The target is a cyclase from the Terrabacteria group of bacteria, and the sequence used here may cover just one domain of it.

Target sequence: MTFMLTRIQVGDYDAWKPMFDKDEPGARGSAKGYRILRSVDNPGEVTLLIEFASVDDAKVGRERLLASGVLDRFADKDLPKIVEEAEAHTY

The site centres on a helical stretch from K59 to S68 and the loop that follows, which carries G69, V70, D72 and R73. On its flanks lie M19, E24 and P25, along with L79, P80 and K81. The binder is an antibody Fv, made of the variable domains of a heavy chain (HC) and a light chain (LC).

Starting design: VH: QVQLQQPGAELVRPGASVKLSCKASGYTFTTSAMNWFKQRPDQGLEWIGRIAPYDGNTHYNQKFKDKAILTVDRSSSTAYMQLSSLTSEDSAVYYCTRLGFDPELGTPTLYWGQGTSVTVSS VL: DVVMTQTPLSLPVSLGDQASISCRSSQTAPPEFEDLFLHWYLQKPGQSPKLLIYKISNRASGVPDRFSGSGSGTDFTLKISRVEAEDLGVYFCSQILLLPLTFGGGTKLEIK

Predicted complex (target, then binder):
């Protein structure tokens, strides 16, 4: 599985979530799905895992996101990474 | 085709303000940031800042944060830059540019307006 | 800020000469990225810049094969194998990954 991984301090999650859902930049246009992970001790911090069929699709999604300027308002964030699942296991 | 229409010239007096327009067509206006650049004669291009038209959020080059104000009108697909307290140092060509993913090239690239020549003269 | 340094600032040539323009960035791309989205533009008098080379070495549509780009890390080069009159103007390198977006100072290609 290929993912775009992004950590963002969004502050007010409920204010941010509608922007994420709308995806005005079209960053998830070819995405297969996503997970939103919230920090337990800092619930305004999210980690996004957006799944794509390929590295190339993930790179296009990342480039649309970066070009849109929608991340500019968030000072505390990581640049989006493209990662592949090396292992998944259930105990 | 992406097109960014800018007026050709503005003649203004020192100390005044000017509001430059940039009308966009050929793409969905809210999907890409609108950037602005300053170019003085025989000089490089300086990035002033950009605005995300989706929510109006701005990010400025620190050098220009007290000089420029960026806004958009989503209903007319038009971006604006207001320059204040004009001096001769503000005489330049000002470009709006769309930073957007080009699917044929497979990369983000800048799409340029024709530029507005601002002359600050007594 | 990523500083883009071009040399030379002025490059006088005769038609038919080879020309070479250097661009140096003050930093490499972040590890997550291949490059800074390093592009070359040609600007003719009274016109806006036009894309010439994208992502270091790829020619934009309609750009003749006498133009080539190369480089890696922080050092990049634009070459013109045989300069023609239509090639005259100011060449800029740029990076558009990191804010502020930055351009080199330009290289004016002009007739001797």
């Amino acid at each position: 599985m290929t993912f775009m991984l992004t950590r963002i301090q969004v502050g007010d999650y409920d204010a941010w979530k509608p922007m994420f859902d709308k995806d005005e930049p079209g960053a998830r246009g070819s995405a297969k799905g996503y997970r939103i992970l919230r920090s337990v001790d800092n619930p305004g911090e999210v980690t996004l895992l957006i799944e794509f069929a390929s590295v190339d699709d993930a790179k296009v999604g990342r480039e649309r996101l970066l070009a849109s300027g929608v991340l500019d308002r968030f000072a505390d964030k990581d640049l989006p990474k493209i990662v592949e699942e090396a292992e998944a296991h259930t105990y | 085709q992406v097109q960014l229409q800018q007026p050709g010239a503005e003649l203004v007096r020192p100390g005044a303000s000017v509001k430059l327009s940039c009308k966009a067509s050929g793409y969905t206006f809210t999907t890409s940031a609108m950037n602005w650049f300053k170019q003085r004669p025989d000089q490089g291009l300086e990035w002033i800042g950009r605005i995300a038209p989706y929510d109006g959020n701005t990010h400025y080059n620190q050098k220009f944060k007290d000089k420029a104000i960026l806004t958009v009108d989503r209903s007319s697909s038009t971006a604006y830059m207001q320059l204040s307290s004009l001096t001769s140092e503000d005489s330049a060509v000002y470009y709006c540019t769309r930073l957007g993913f080009d699917p044929e090239l497979g990369t983000p690239t800048l799409y340029w307006g024709q530029g507005t020549s601002v002359t600050v003269s007594s | 800020d990523v500083v883009m340094t071009q040399t030379p600032l002025s490059l006088p040539v005769s038609l038919g000469d080879q020309a070479s323009i250097s661009c140096r960035s003050s930093q490499t791309a972040p590890p997550e990225f291949e490059d800074l989205f390093l592009h070359w533009y040609l600007q003719k008098p009274g016109q806006s810049p036009k894309l010439l080379i994208y992502k270091i070495s790829n020619r934009a549509s309609g750009v003749p094969d006498r133009f080539s780009g190369s480089g890696s890390g922080t050092d990049f080069t634009l070459k013109i194998s045989r300069v023609e009159a239509e090639d005259l103007g100011v060449y800029f390198c740029s990076q558009i990954l990191l804010l502020p977006l930055t351009f080199g100072g330009g290289t004016k290609l002009e007739i001797k």

Numbering runs sequentially along each chain. Binder residues carry the prefix HC or LC, and unprefixed residues belong to the target. Each step makes one or more swaps in the parent sequence, meaning the best design so far. All structures and outcomes here are computed predictions, with no experiment to confirm them.

## Step 1: Tyrosines in CDR-H1 and CDR-L1

HC T31Y/LC F33Y leaves the predicted hold on the target much looser. HC T31 only grazes E24, P25 and S68, whereas the tyrosine rests on E24. LC Y33 keeps the phenylalanine's contacts with R62, L66 and L79, and hydrogen bonds to the P80 backbone. Meanwhile HC T30 stops packing against E24, and HC Y54 leaves K22. Crowding near E24 or the cost of burying a hydroxyl could be responsible.

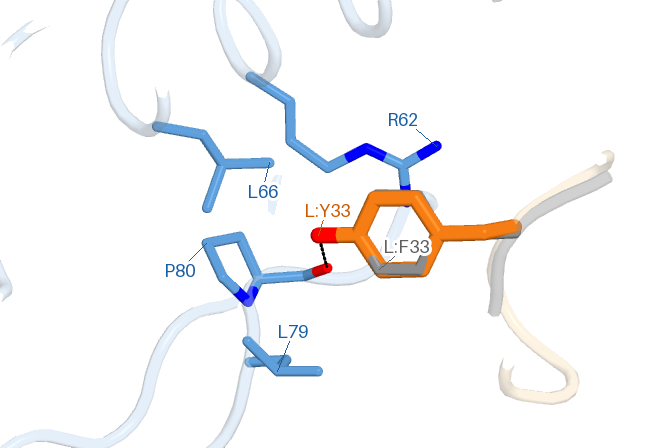
LC F33Y beside R62, L66, L79 and P80, with the old side chain gray, the new one orange and target residues blue. The close-ups each come from a single predicted structure, whose polar contacts are dashed; a bond that most other predictions lack is treated as absent in the text.

## Step 2: Leucines in CDR-H2 and CDR-L1

Predicted binding after HC R50L/LC F33L is far weaker. HC R50 forms a salt bridge with D72, while leucine offers that carboxylate only a nonpolar surface. LC L33 still touches R62 and L79 but misses L66. New contacts, including a salt bridge from LC E32 to R62, apparently cannot compensate, and HC A33 loses its backbone hydrogen bond to A67.

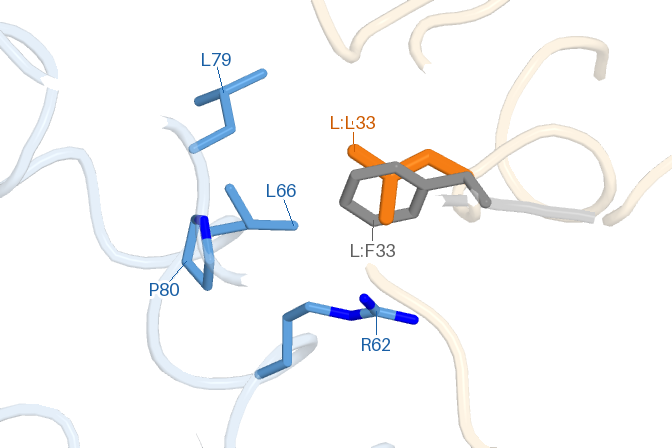
LC F33L with target residues R62, L66, L79 and P80.

## Step 3: Two positions in CDR-H3

Computed affinity after HC G100Y/T107A is reduced. HC G100 lies at the edge of A67 and HC T107 at the edge of E63, and neither replacement makes a steady target contact. Such small contact changes explain little. The loop may need glycine's flexibility or threonine's shape.

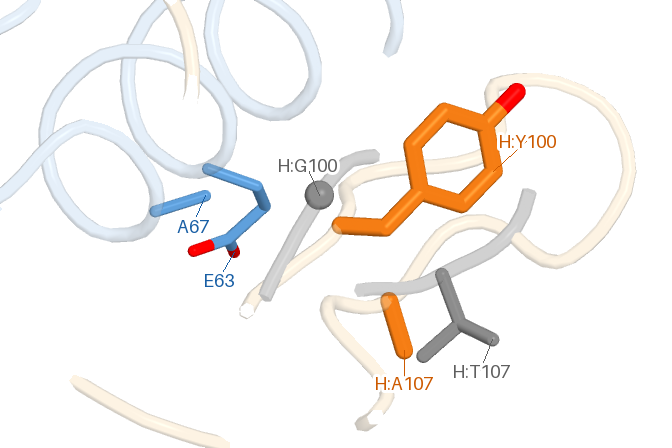
HC G100Y and HC T107A near E63 and A67.

## Step 4: Moving an aromatic ring between chains

The HC L99Y/LC F33L variant is predicted to bind less strongly. Tyrosine at HC 99, in CDR-H3, rests on A67 just as leucine does, and LC L33 again misses L66. LC K55 gains a salt bridge with E63, but LC E34 loses its own with K59 and LC F37 leaves E63. Both variants carrying LC F33L fall behind, which suggests a role for the ring, though neither isolates it.

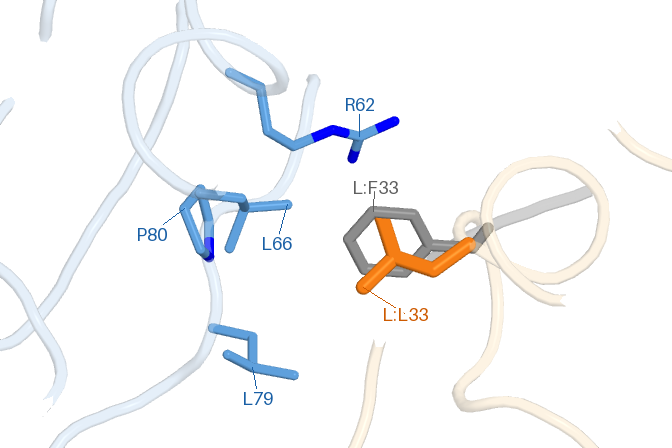
LC F33L shown against R62, L66, L79 and P80.

## Step 5: Two hydroxyl groups near E24

In terms of predicted binding, HC T30I/Y54F makes the binder far inferior to the parent sequence. HC T30, in CDR-H1, both touches E24 and hydrogen bonds to it, and isoleucine keeps only the touch. In CDR-H2, HC F54 retains M19, E24 and V70 but lets go of K22. Leaving a carboxylate without its hydrogen bond donor is a plausible cost, although either swap may contribute.

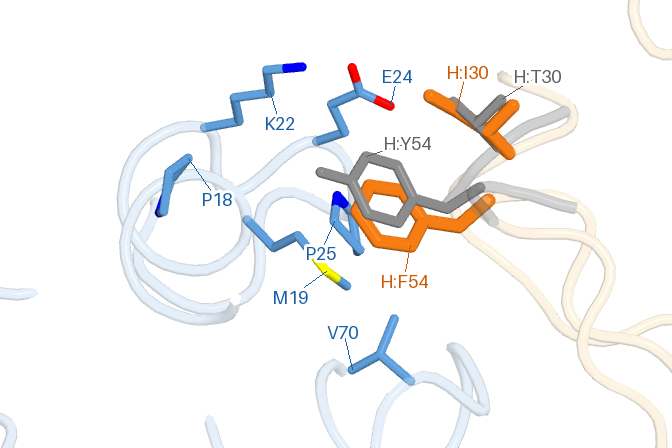
HC T30I and HC Y54F among P18, M19, K22, E24, P25 and V70.

## Step 6: Serines at the end of the helix

With HC A33S/G100S, the binder is predicted to underperform the parent sequence. HC A33, in CDR-H1, makes backbone-to-backbone hydrogen bonds with A67 and S68, whereas serine bonds only to the A67 backbone. HC S100 stays marginal to A67, and HC A52 loses G69. Where main chains approach this closely, there may be little room for extra atoms.

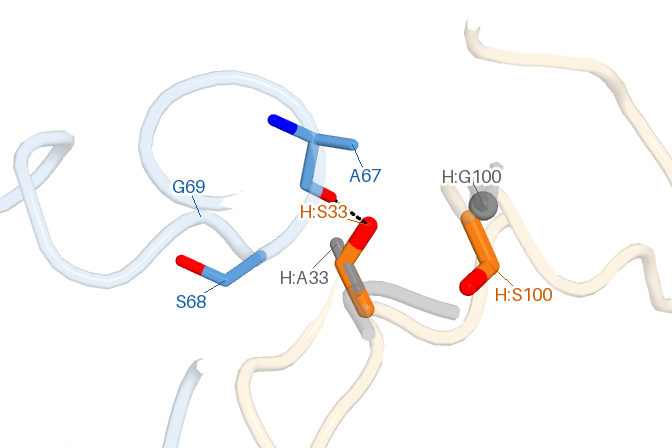
HC A33S and HC G100S next to A67, S68 and G69.

## Step 7: Smaller residues in CDR-H1 and CDR-H3

HC T31S/F101V leaves the modelled hold on the target tighter. Serine skims E24, P25 and S68 as threonine does. The visible change is at HC 101, where phenylalanine lies against V60 and E63 but valine lies against E63 and R64. A compact side chain may sit more easily on this helix, though the swaps share the credit. HC Y54 also slips off V70. This variant becomes the parent sequence.

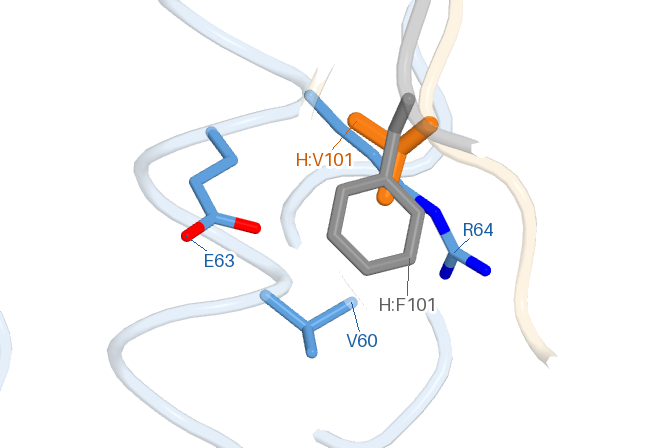
HC F101V with V60, E63 and R64.

## Step 8: Acidic residues facing R73

Predicted binding after HC D55E/N57D is about the same. In CDR-H2, HC E55 preserves the aspartate's salt bridge with R73, and HC D57 adds another where asparagine simply rests against it. HC Y54 loses M19. Exposed charge pairs compete with water, which may be why the extra one brings no clear gain. The parent sequence stays as it is.

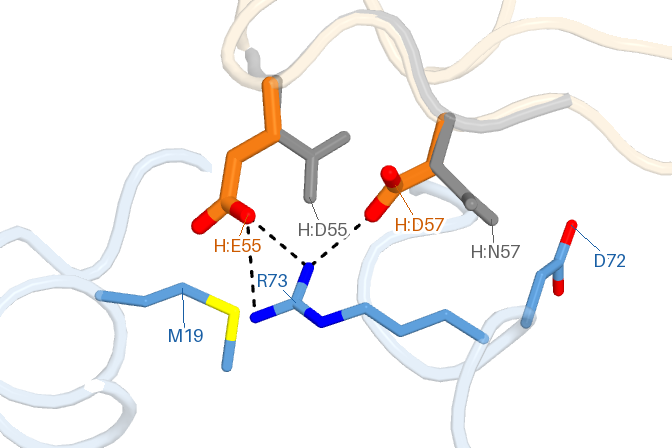
HC D55E and HC N57D with M19, D72 and R73.

## Step 9: Tyrosine at HC 57

Computed affinity after HC N57Y is improved. Asparagine touches only R73, while tyrosine covers both D72 and R73. A broad ring can lie along charged side chains without adding charge, and this probably suits the loop. Elsewhere HC T107 gains a backbone hydrogen bond to E63, and HC A52 loses G69. The gain belongs to this lone swap, which joins the parent sequence.

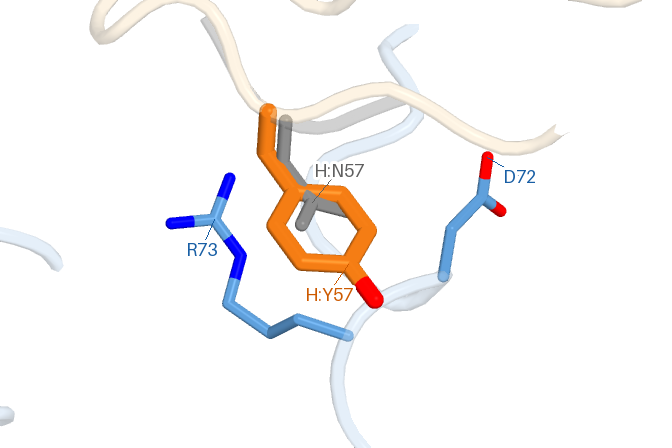
HC N57Y beside D72 and R73.

## Step 10: Tyrosine in CDR-L2

The LC K55Y variant is expected to bind less strongly. Lysine barely reaches E63, and tyrosine hydrogen bonds to it. However, the backbone hydrogen bonds from HC T107 to E63 and from LC E32 to R62 disappear, as does the contact of LC P30 with L79. The ring seems to unsettle the surrounding interface, and it also removes a positive charge near an acidic residue.

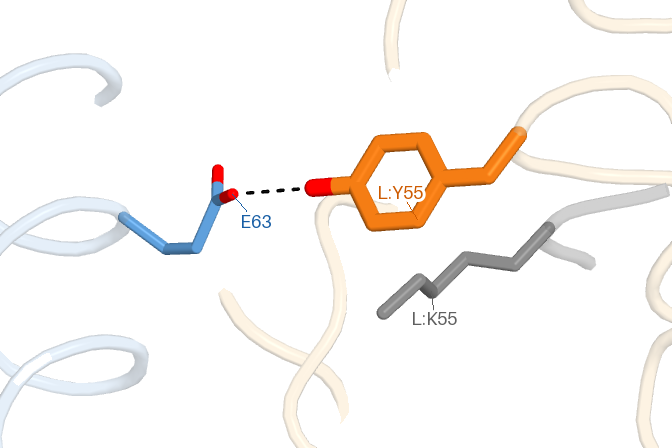
LC K55Y facing E63.

## Step 11: Longer side chains at HC 32 and HC 101

In modelled binding, HC S32R/V101I makes the binder inferior to the parent sequence. In CDR-H1, arginine remains as peripheral to A67 and S68 as serine is. Isoleucine keeps E63 but loses valine's contact with R64, while HC T30 regains its packing against E24. Like phenylalanine, isoleucine may be too large to settle beside R64, but the arginine could equally be the cause.

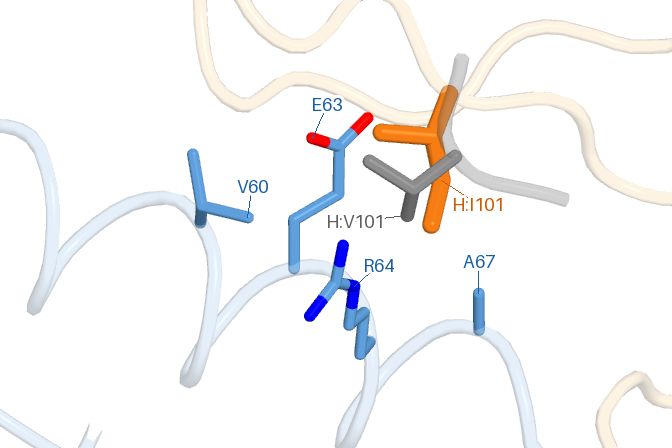
HC V101I with V60, E63, R64 and A67.

## Step 12: Charges in CDR-H1 and CDR-H2

With HC S32R/Y57E, the binder is expected to underperform the parent sequence by a wide margin. This time HC R32 comes close to R64, setting like charges together. HC E57 gives up the tyrosine's coverage of D72 and hardly reaches R73, and HC T107 loses its backbone bond to E63. Repulsion and lost packing probably both count.

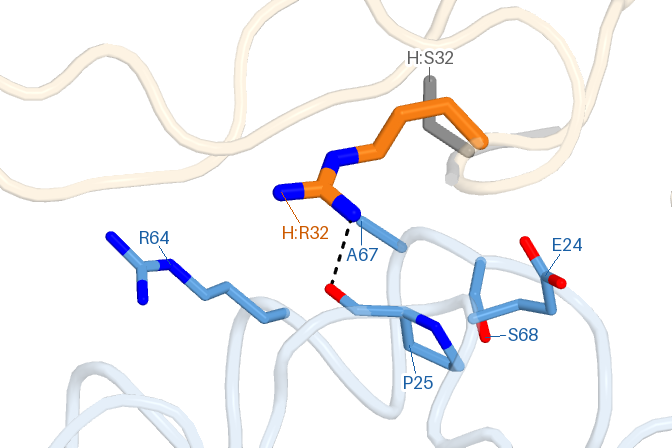
HC S32R amid E24, P25, R64, A67 and S68.

## Step 13: Resizing HC 54 and HC 108

HC Y54A/P108I leaves the predicted hold on the target tighter. Alanine keeps E24 but gives up the tyrosine's contacts with M19 and K22. Around it, HC T30 settles against E24, HC S31 against P25 and HC A52 against G69, so removing the ring may let these loops approach more closely.

In CDR-H3, HC P108 merely rests on E63. Isoleucine also reaches A67 and makes a backbone hydrogen bond to E63, replacing the one from HC T107. Unlike proline, it has a backbone NH to donate. Neither swap is tested alone, and both enter the parent sequence.

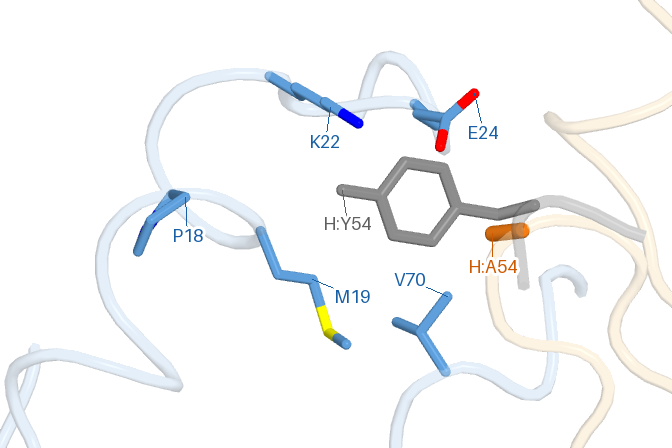
HC Y54A with P18, M19, K22, E24 and V70.

## Step 14: Neutral polar residues at HC 50 and LC 34

Modelled binding after HC R50N/LC E34H is weaker. Asparagine turns the salt bridge with D72 into a hydrogen bond, and histidine, in CDR-L1, scarcely meets K59, the glutamate's salt bridge partner. LC L99 picks up D72 as HC Y57 loses it. Neutral groups seem to be poor substitutes for at least one of these charges.

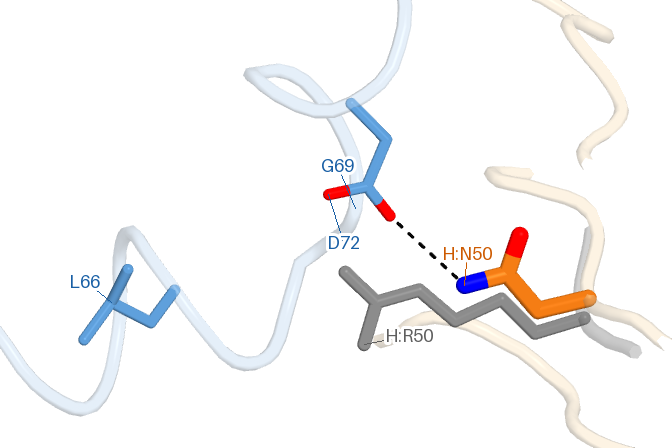
HC R50N near L66, G69 and D72.

## Step 15: Glutamine at HC 31 and lysine at HC 50

Predicted affinity after HC S31Q/R50K is sharply reduced. Glutamine rests on P25 as serine does, and lysine keeps a salt bridge with D72 while also packing against it. Yet HC T30 loses hold of E24 entirely, and HC A33 loses its backbone bond to S68. The longer glutamine may displace CDR-H1, or lysine may fail to reproduce arginine's geometry.

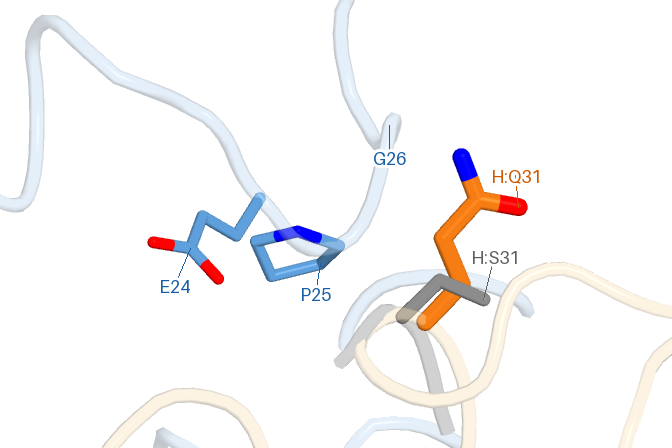
HC S31Q beside E24, P25 and G26.

## Step 16: Threonine at HC 50

The HC R50T variant is predicted to bind far less strongly. Short, uncharged threonine hardly reaches D72, so the salt bridge is gone, although LC L99 now touches that residue. Farther away, HC I108 loses A67 and its backbone bond to E63, and LC E32 loses its bond to R62. This lone swap shows the arginine's importance in the predictions and suggests that it helps position the whole binder.

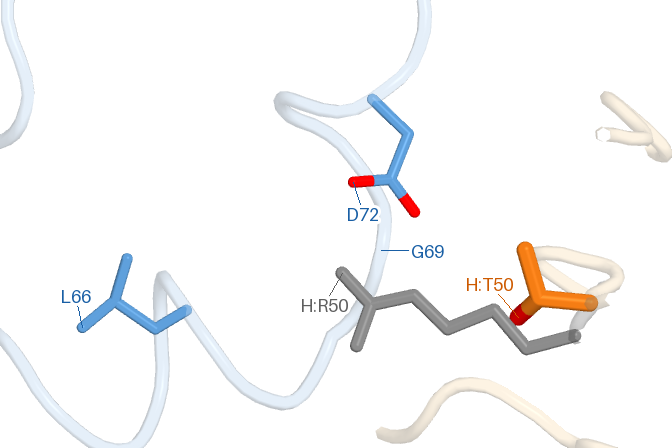
HC R50T with L66, G69 and D72.

## The resulting design

The best design is the one from step 13, carrying HC T31S/Y54A/N57Y/F101V/P108I and an unchanged LC. It is predicted to bind far better than the start, with a confidently modelled interface. That interface also includes salt bridges from the framework residue HC R74 to E24 and from LC K55 to E63.

Final design: VH: QVQLQQPGAELVRPGASVKLSCKASGYTFTSSAMNWFKQRPDQGLEWIGRIAPADGYTHYNQKFKDKAILTVDRSSSTAYMQLSSLTSEDSAVYYCTRLGVDPELGTITLYWGQGTSVTVSS VL: DVVMTQTPLSLPVSLGDQASISCRSSQTAPPEFEDLFLHWYLQKPGQSPKLLIYKISNRASGVPDRFSGSGSGTDFTLKISRVEAEDLGVYFCSQILLLPLTFGGGTKLEIK

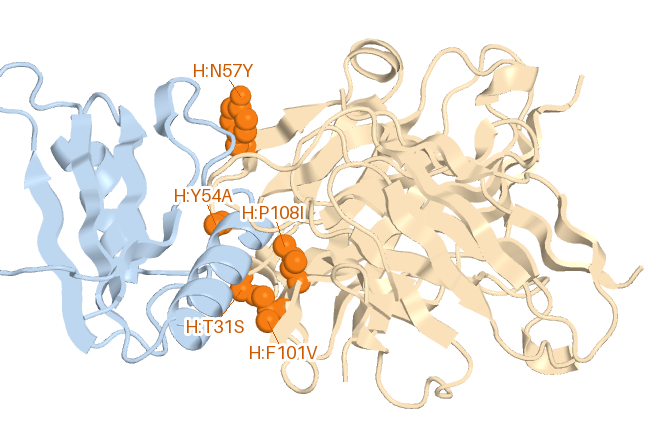
The whole final complex, with the target pale blue, the binder pale orange and side chains that differ from the start as orange spheres.

## What this target wants

The predictions favor arginine at HC 50 facing D72, an acidic residue at HC 55 facing R73, and tyrosine at HC 57 lying across both. Along the helix, they favor keeping lysine at LC 55 near E63.

Other preferences rest on combined swaps and are less certain. The helix appears to suit valine at HC 101, isoleucine at HC 108, and alanine at HC 33 with its backbone bonds to A67 and S68. Near E24 and P25, the better designs keep the hydroxyl of HC T30, and the best has small residues at HC 31 and HC 54. In CDR-L1, they keep phenylalanine at LC 33 against R62, L66 and L79, and glutamate at LC 34 opposite K59.

The predictions argue against replacing HC R50, adding bulk at HC 31 or HC 100, and placing a positive charge at HC 32 near R64. They also warn against gaining a new hydrogen bond at the expense of contacts that already seat the binder.